# Substitutions in an antibody against a gamma-butyrobetaine hydroxylase-like domain

Our target is a gamma-butyrobetaine hydroxylase-like N-terminal domain-containing protein from Burkholderiaceae.

Target sequence: MNVPERIDLDSRAHTLTLHWPGARLQCISHAALRGACPCAGCRRIRLAAGLVQAPEDVAVVDIHSMAYGVQLIFSDGHAQGIYPWPFLEALGTVAA

Starting antibody Fv, each chain numbered sequentially: VH: QVQLQQSGADLVRPGASVKLSCTASGFDRFYNLIHWVKQRPEQGLEWIGRIDMNTGDTKYAPKFQDKATLTADTSSNTAYLQLSSLTSEDTAVYYCGRGRLISSWGQGTTLTVSS VL: DIVMTQSQKLMSTSVGDRVSITCKASQIVSNYLAWYQQKPGQSPKPLIYLASNRQTGVPDRFTGSGSGTDFTLTINNVQSDDLADYFCLQHYESPLTFGAGTKLELK

Predicted starting complex, target first:
């Protein structure tokens, strides 16, 4: 399992940049992260409606790391999502 | 959960310098803002500044720019607050806090500056 | 610097009451407002983040409201364990600034 060596939070650009081993960069918009939230509630919304609507100007305001991934805290107050490292890596680079 | 362990209480003389430590446990080293906060009796809480543990980037409240120096040792997940030219005004409890929201707090370090 | 004003320094209450603690910012801080509880000899305990969201483990009798400049922490059905100091913090811009605190005590 790859684990990022560094994570950069850009509040102005609303991007999260993951620095993977081997100098590989991955850039994901905060809106894309919010729409991809893997929590049980967001999974239920996708099963029912097909997608999770991210607020247009949503931002990641904090990050809590753990062994298998990160918890992301969003400006809309949503914090239920734990993003495992393989899940993040599989998202690829996603612009807003 | 991230836990923050601070160094023990310290008694120092005026004019000296001191270096207080704050060690984070867990896997939070990838993105890790550590804030420092001063609390004096009857004075409330004052933000000193913060350091990004990954980049070493610092930001200080203007009031503390000439008093405080924030450093970090990423190999030990430890942030440091150095206070210089100590006076009785520096007698306080000093807290470290983690994250942009300051969602985790250390237990505090009591610093006493006494002649 | 953004000044955070808690106009009530001391509030006397009884168990079972509803109390509201206010915090006013000198400038707009959007929803970047947090509330902390502090008991003597202890570090601050996070209660509310982003104006209205309870931190994990905080009882639902604590609610945060407001945005922009005017914020309120409401404690419903006050318990003896709720007697403490309460501080607001803005983290909209540097330097981060705290309110002076409101002490909640028994009548």
């Amino acid at each position: 399992m790859n684990v990022p060596e560094r994570i950069d939070l850009d509040s102005r650009a609303h991007t999260l940049t993951l620095h993977w081993p081997g100098a590989r960069l991955q850039c994901i918009s905060h809106a894309a992260l919010r729409g991809a939230c893997p929590c049980a509630g967001c999974r239920r919304i996708r099963l029912a409606a097909g997608l999770v609507q991210a607020p247009e100007d949503v931002a990641v305001v904090d990050i809590h790391s753990m062994a298998y991934g990160v918890q992301l805290i969003f400006s809309d107050g949503h914090a239920q999502g734990i993003y495992p490292w393989p899940f993040l890596e599989a998202l690829g680079t996603v612009a807003a | 959960q991230v836990q923050l362990q601070q160094s023990g209480a310290d008694l120092v003389r005026p004019g000296a310098s001191v270096k207080l430590s704050c060690t984070a446990s867990g896997f939070d080293r990838f993105y890790n803002l550590i804030h420092w906060v001063k609390q004096r009796p009857e004075q409330g809480l004052e933000w000193i500044g913060r350091i990004d543990m990954n980049t070493g980037d610092t930001k200080y409240a203007p009031k503390f720019q000439d008093k405080a120096t924030l450093t970090a040792d990423t190999s030990s997940n430890t942030a440091y607050l150095q206070l210089s030219s100590l006076t009785s005004e520096d007698t306080a409890v000093y807290y470290c806090g983690r994250g942009r929201l300051i969602s985790s707090w250390g237990q505090g370090t009591t610093l006493t500056v006494s002649s | 610097d953004i000044v955070m004003t808690q106009s009530q320094k001391l509030m006397s209450t009884s168990v079972g009451d509803r109390v509201s603690i206010t915090c006013k910012a000198s400038q707009i801080v959007s929803n970047y407002l947090a509330w902390y509880q502090q008991k003597p000899g202890q570090s601050p305990k996070p209660l509310i983040y982003l104006a209205s969201n309870r931190q994990t483990g905080v009882p639902d009798r604590f609610t945060g409201s407001g945005s922009g400049t005017d914020f309120t922490l409401t404690i419903n059905n006050v318990q003896s364990d709720d007697l403490a100091d309460y501080f607001c913090l803005q983290h909209y811009e540097s330097p981060l600034t705290f309110g002076a605190g409101t002490k909640l005590e028994l009548k």

The structures and binding effects here are model predictions, so experiments might show something different.

## Step 1: heavy G99N and light L50M

Where we change G to N at heavy position 99 and L to M at light position 50, predicted affinity is preserved. Heavy N99 hydrogen-bonds to the backbone of target I63, where glycine only grazed target D62. Light M50 keeps leucine's contact with target S75 and also reaches V61. These contacts bring no net gain, so we keep the starting design.

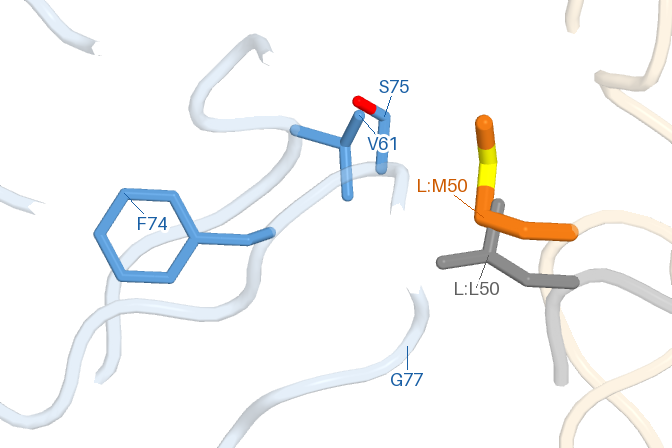
Light L50M near target V61, S75 and G77, with the old side chain gray, the new one orange and target residues blue. The close-ups each come from a single predicted structure, whose polar contacts are dashed; the discussion ignores those that don't recur across predictions.

## Step 2: heavy L101I

When we model L to I at heavy position 101, the complex is about as stable as before. In CDR-H3, leucine rests against target V61, D62 and I73, while isoleucine, branching closer to its backbone, only brushes them. That snug fit seems dispensable. The starting design stays.

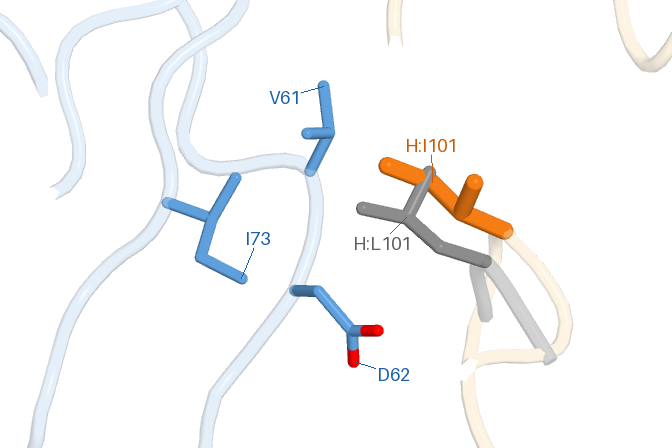
Heavy L101I beside target V61, D62 and I73.

## Step 3: heavy F30Y and light H91I

If you change F to Y at heavy position 30 and H to I at light position 91, predicted binding goes up sharply. In CDR-H1, phenylalanine lay against target P4, E5, I7 and W85. Tyrosine keeps to this largely nonpolar patch, trades E5 for R6 and S65, and hydrogen-bonds to the backbone of P4. Light 91 makes no lasting target contact in either form, though it could act indirectly. We cannot divide the credit, and both substitutions enter the best design so far.

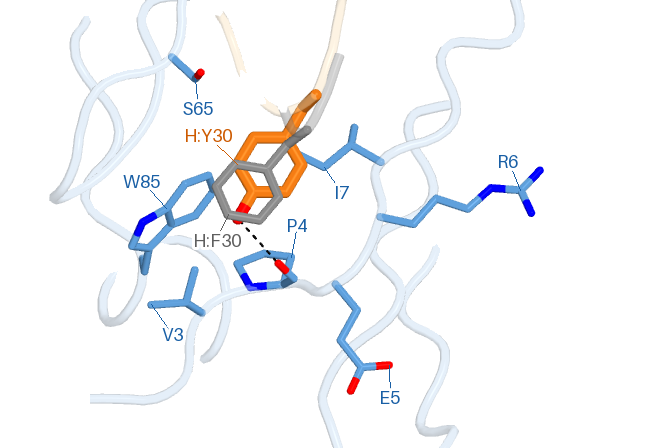
Heavy F30Y among target P4, R6, I7, S65 and W85.

## Step 4: heavy N32L and L101I

Where the heavy chain takes N to L at position 32 and L to I at position 101, predicted affinity climbs. Heavy I101 retains contact with target V61 and a backbone hydrogen bond to D62, but lets go of I73, which light Y49 picks up. Position 32 stays off the target. Since isoleucine alone was neutral earlier, heavy L32 may be helping, perhaps by settling its loop. We carry both forward.

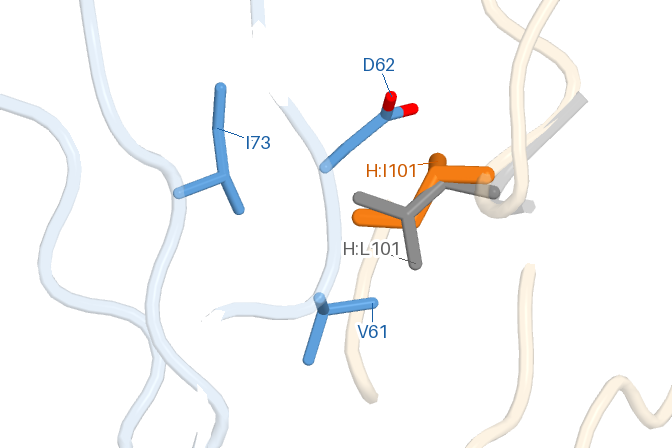
Heavy L101I with target V61, D62 and I73.

## Step 5: heavy G99I and light N53E

When we model G to I at heavy position 99 and N to E at light position 53, the complex is badly destabilized. No reliable binding arrangement emerges. Glycine sat at the edge of target D62, where a branched side chain might crowd the loop. Light N53 touched target G77, and glutamate there might be repelled by neighboring D76. Either could be responsible, and we keep neither.

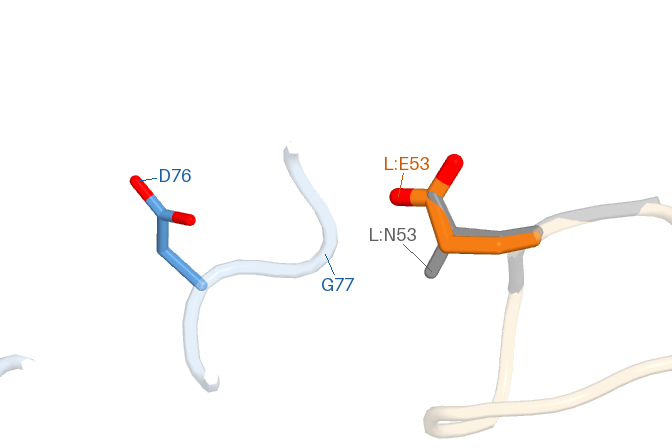
Light N53E near target D76 and G77, with the variant laid onto the earlier design's pose.

## Step 6: heavy R100P and I101Y

If you change R to P at heavy position 100 and I to Y at heavy position 101, predicted binding goes down steeply. Both original residues touched target V61 and used their backbones to hydrogen-bond with D62. The variant cannot be placed with confidence. Proline lacks a backbone NH and tyrosine needs more room, so either might disrupt this stretch. We discard the pair.

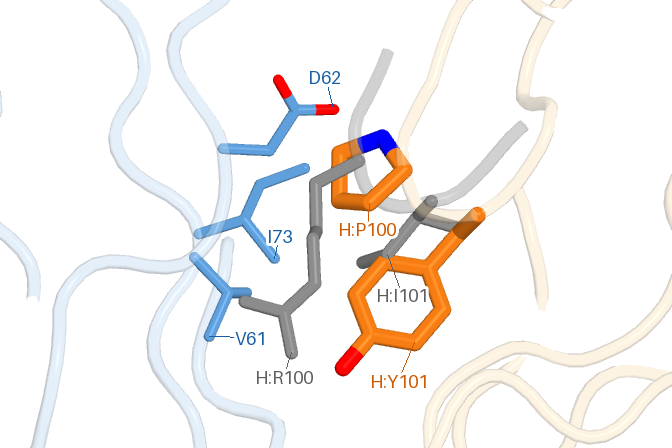
Heavy R100P and I101Y near target V61, D62 and I73.

## Step 7: heavy I102M

Where we change I to M at heavy position 102, predicted affinity climbs. Neither residue has a sustained target contact, yet next door, heavy S103 gains a hydrogen bond to target H64. Heavy Y30 also exchanges its bond to target P4 for a backbone pairing with I7. Flexible methionine may let the loops settle differently. This becomes the best design so far.

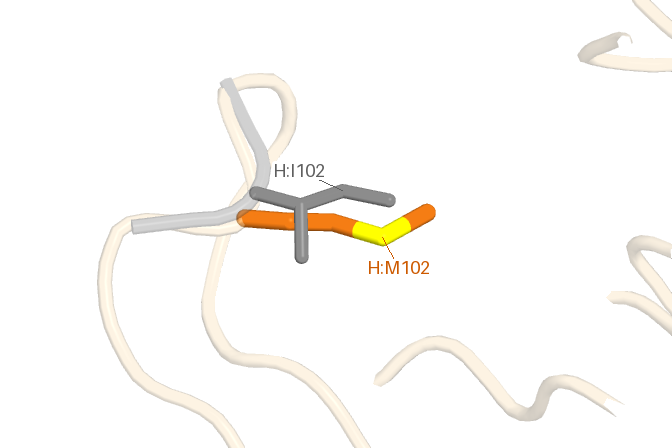
Heavy I102M, with no target residue close enough to be drawn.

## Step 8: light Y32D

When we model Y to D at light position 32, the complex is strongly destabilized. This CDR-L1 tyrosine covered target V61, and the short, charged aspartate loses that contact. Heavy R100 also comes away from target V61 and D62. Even a salt bridge regained between heavy R98 and target D62 does not compensate, which suggests that nonpolar cover for V61 matters. We keep tyrosine.

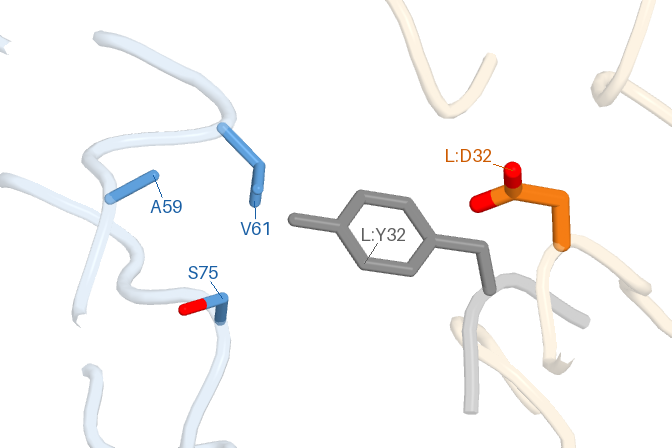
Light Y32D near target A59, V61 and S75.

## Step 9: heavy R98G

If you change R to G at heavy position 98, predicted binding goes down a long way. Arginine lay against target H64, and glycine offers nothing in its place. Light L50 loses target V61 too. Removing this long side chain probably costs both direct contact and support at the base of CDR-H3, so arginine stays.

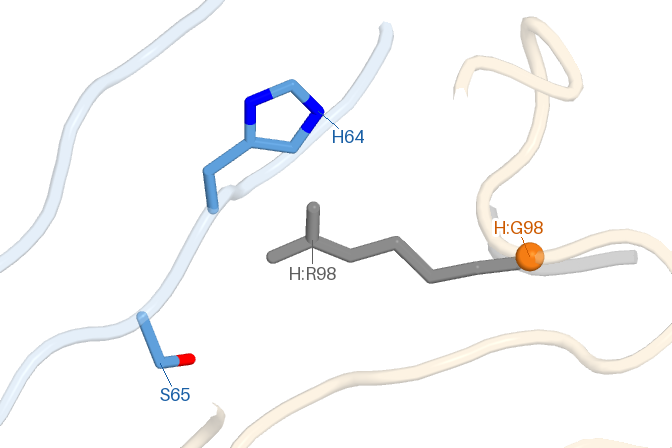
Heavy R98G beside target H64 and S65.

## Step 10: heavy Y30V and light L96N

Where we change Y to V at heavy position 30 and L to N at light position 96, predicted affinity climbs. Valine keeps target I7 and W85, including the backbone pairing with I7, and trades V3 and S65 for P4 and R6. Heavy T55 now reaches target R6 as well. Valine favors extended backbones, which may suit this strand edge. Light 96 remains out of contact, but we cannot exclude its contribution. Both join the best design so far.

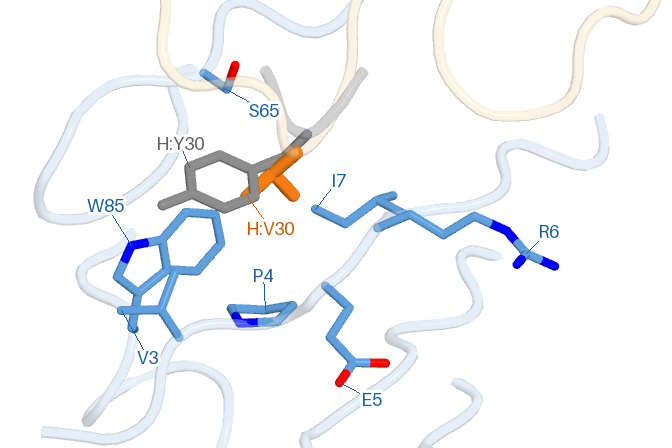
Heavy Y30V among target P4, R6, I7 and W85.

## Step 11: heavy G99N and light L50Q

When we model G to N at heavy position 99 and L to Q at light position 50, the complex is severely destabilized. There is no trustworthy pose to inspect. Heavy N99 was tolerated alongside light M50, so suspicion falls on glutamine, which puts a polar amide where leucine met nonpolar target V61. The background has changed, though, so that remains an inference. Neither is kept.

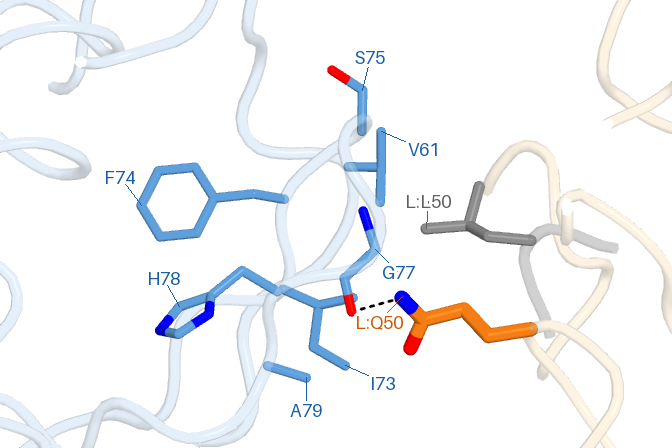
Light L50Q near target V61, I73, S75 and G77.

## Step 12: heavy Y31G and light Y32W

If you change Y to G at heavy position 31 and Y to W at light position 32, predicted binding goes down sharply. Heavy Y31 spanned target I7, L9 and I63, with a backbone hydrogen bond to S65. Glycine only skims I7, and the binder shifts. Light W32 still covers target V61, so losing the heavy-chain ring is the likelier cause. Both tyrosines stay.

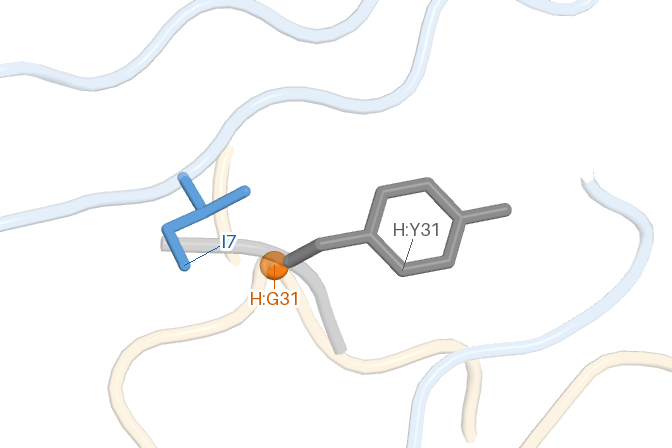
Heavy Y31G near target I7, with the old binder laid onto the new pose.

## Step 13: heavy R100D

Where we change R to D at heavy position 100, predicted affinity falls a long way. Arginine leaned on target V61 and made a backbone hydrogen bond to D62, whereas aspartate hardly reaches either. CDR-H1 contacts loosen too. A negative charge beside target D62 is plausibly unwelcome, and the shorter side chain offers V61 less cover. We keep arginine.

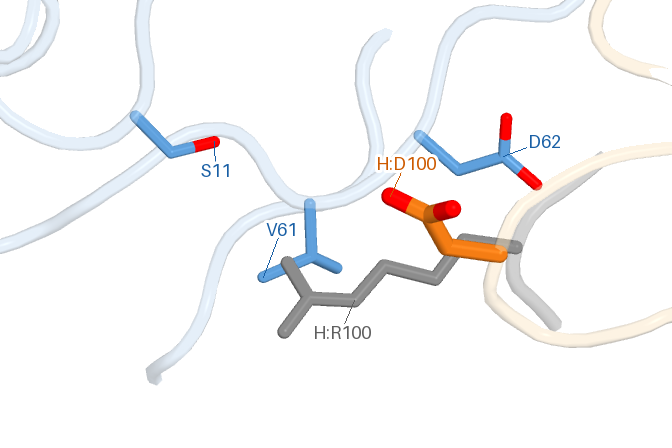
Heavy R100D near target S11, V61 and D62.

## Step 14: heavy R100V and I101Y

When we model R to V at heavy position 100 and I to Y at heavy position 101, the complex is greatly destabilized. Valine preserves the contact with target V61 and the backbone bond to D62, but tyrosine loses isoleucine's hold on D62. Both variants carrying heavy Y101 fare badly, hinting that the ring fits poorly, though both also lack heavy R100. We take neither substitution.

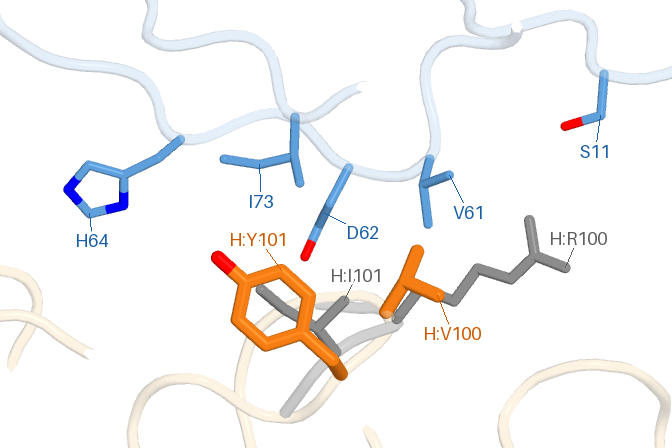
Heavy R100V and I101Y near target V61, D62, H64 and I73.

## Step 15: heavy T55E and R100N

If you change T to E at heavy position 55 and R to N at heavy position 100, predicted binding goes down. In CDR-H2, glutamate adds a salt bridge to threonine's contact with target R6, but also approaches the like-charged target D8. Asparagine keeps the backbone bond to target D62, while replacing arginine's packing against V61 with a hydrogen bond to its backbone. Repulsion or lost packing could explain the decline, and the pair is dropped.

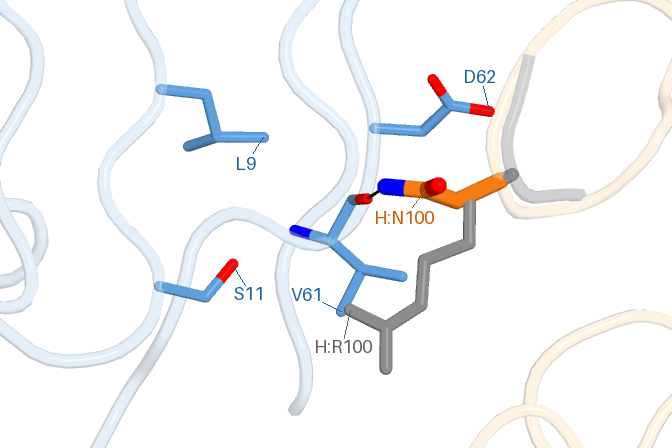
Heavy R100N near target L9, V61 and D62.

## Step 16: heavy G99N and light Y49R

Where we change G to N at heavy position 99 and Y to R at light position 49, predicted affinity is preserved. Heavy N99 again bonds to the backbone of target I63. At the light-chain framework position, arginine meets target I73 as tyrosine did, perhaps through its long carbon stem. With no net gain, the best design so far stands.

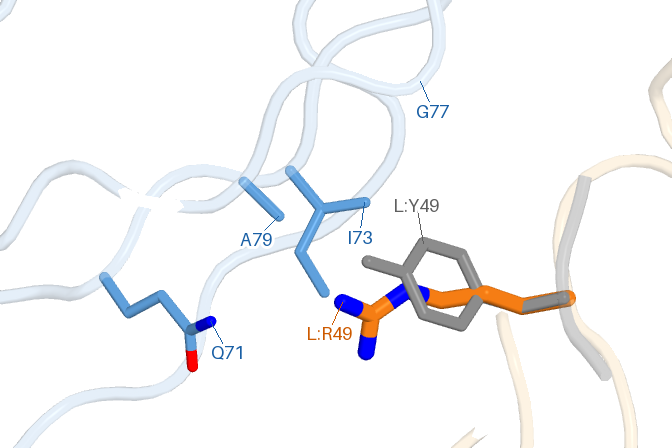
Light Y49R near target Q71, I73, G77 and A79.

## Step 17: heavy D28S and I101L

When we model D to S at heavy position 28 and I to L at heavy position 101, the complex is essentially unaffected. Serine keeps the backbone hydrogen bond to target S65 and the contacts with S65 and M66, so aspartate's charge appears unnecessary. Leucine retains target D62 and adds V61 and I73, without evident benefit. We carry neither forward.

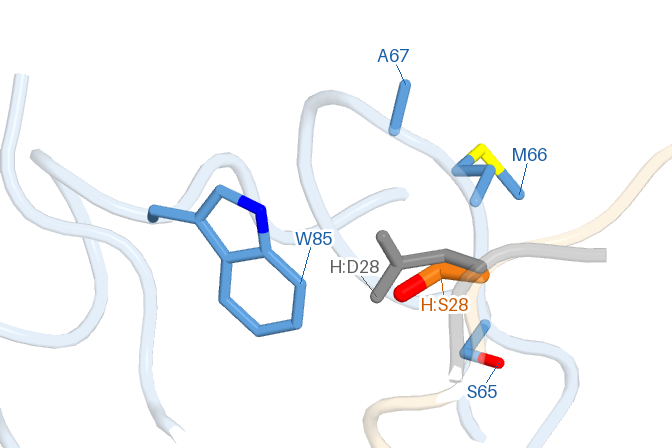
Heavy D28S beside target S65, M66 and A67.

## Step 18: heavy R98L and light N53T

If you change R to L at heavy position 98 and N to T at light position 53, predicted binding goes down. Leucine gives up arginine's contact with target H64 and only grazes D62, while threonine loosens asparagine's contact with target G77. Losing H64 echoes the glycine result at heavy 98, although threonine may share the cost. Neither is kept.

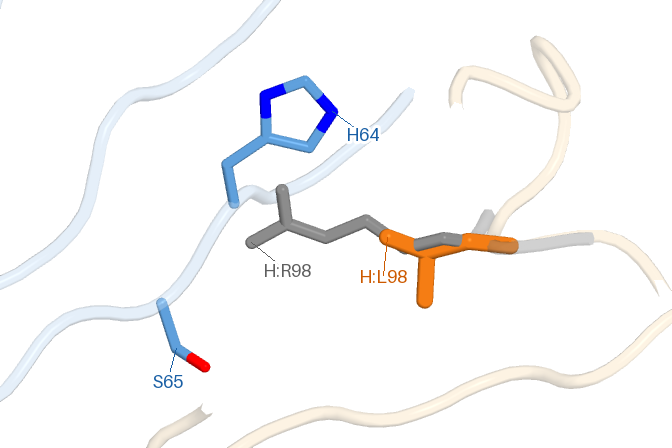
Heavy R98L beside target H64 and S65.

## What this target wants from a binder

The best design overall comes from step 10 and is predicted to bind far better than the start, with a confidently modeled interface. It carries heavy F30V, N32L, L101I and I102M, plus light H91I and L96N.

Final sequence: VH: QVQLQQSGADLVRPGASVKLSCTASGFDRVYLLIHWVKQRPEQGLEWIGRIDMNTGDTKYAPKFQDKATLTADTSSNTAYLQLSSLTSEDTAVYYCGRGRIMSSWGQGTTLTVSS VL: DIVMTQSQKLMSTSVGDRVSITCKASQIVSNYLAWYQQKPGQSPKPLIYLASNRQTGVPDRFTGSGSGTDFTLTINNVQSDDLADYFCLQIYESPNTFGAGTKLELK

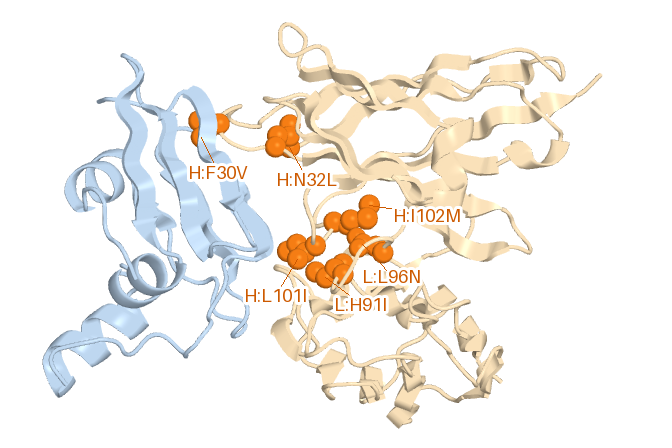
The whole final complex, with the target pale blue, the binder pale orange and side chains that differ from the start as orange spheres.

The predictions favor a binder that combines backbone hydrogen bonds with nonpolar cover along the target's strands. In CDR-H1, heavy 30 needs to meet target I7 and W85, and valine is sufficient. Heavy 31 appears to want a large side chain like tyrosine across target I7, L9 and I63, while heavy 28 accepts aspartate or serine.

In CDR-H3, they favor arginine at heavy 98 against target H64, arginine at heavy 100 against V61, and leucine or isoleucine at heavy 101, with the backbones of 100 and 101 bonding to target D62. Light Y32 and a nonpolar residue at light 50 complete the cover over target V61. Positions without direct contact also deserve attention, as methionine at heavy 102 shows.

The clearest things to avoid are aspartate at heavy 100 or light 32 and glycine at heavy 98. Paired substitutions also caution against glycine at heavy 31, tyrosine at heavy 101 and glutamine at light 50. And an added hydrogen bond or salt bridge does not by itself promise better predicted binding.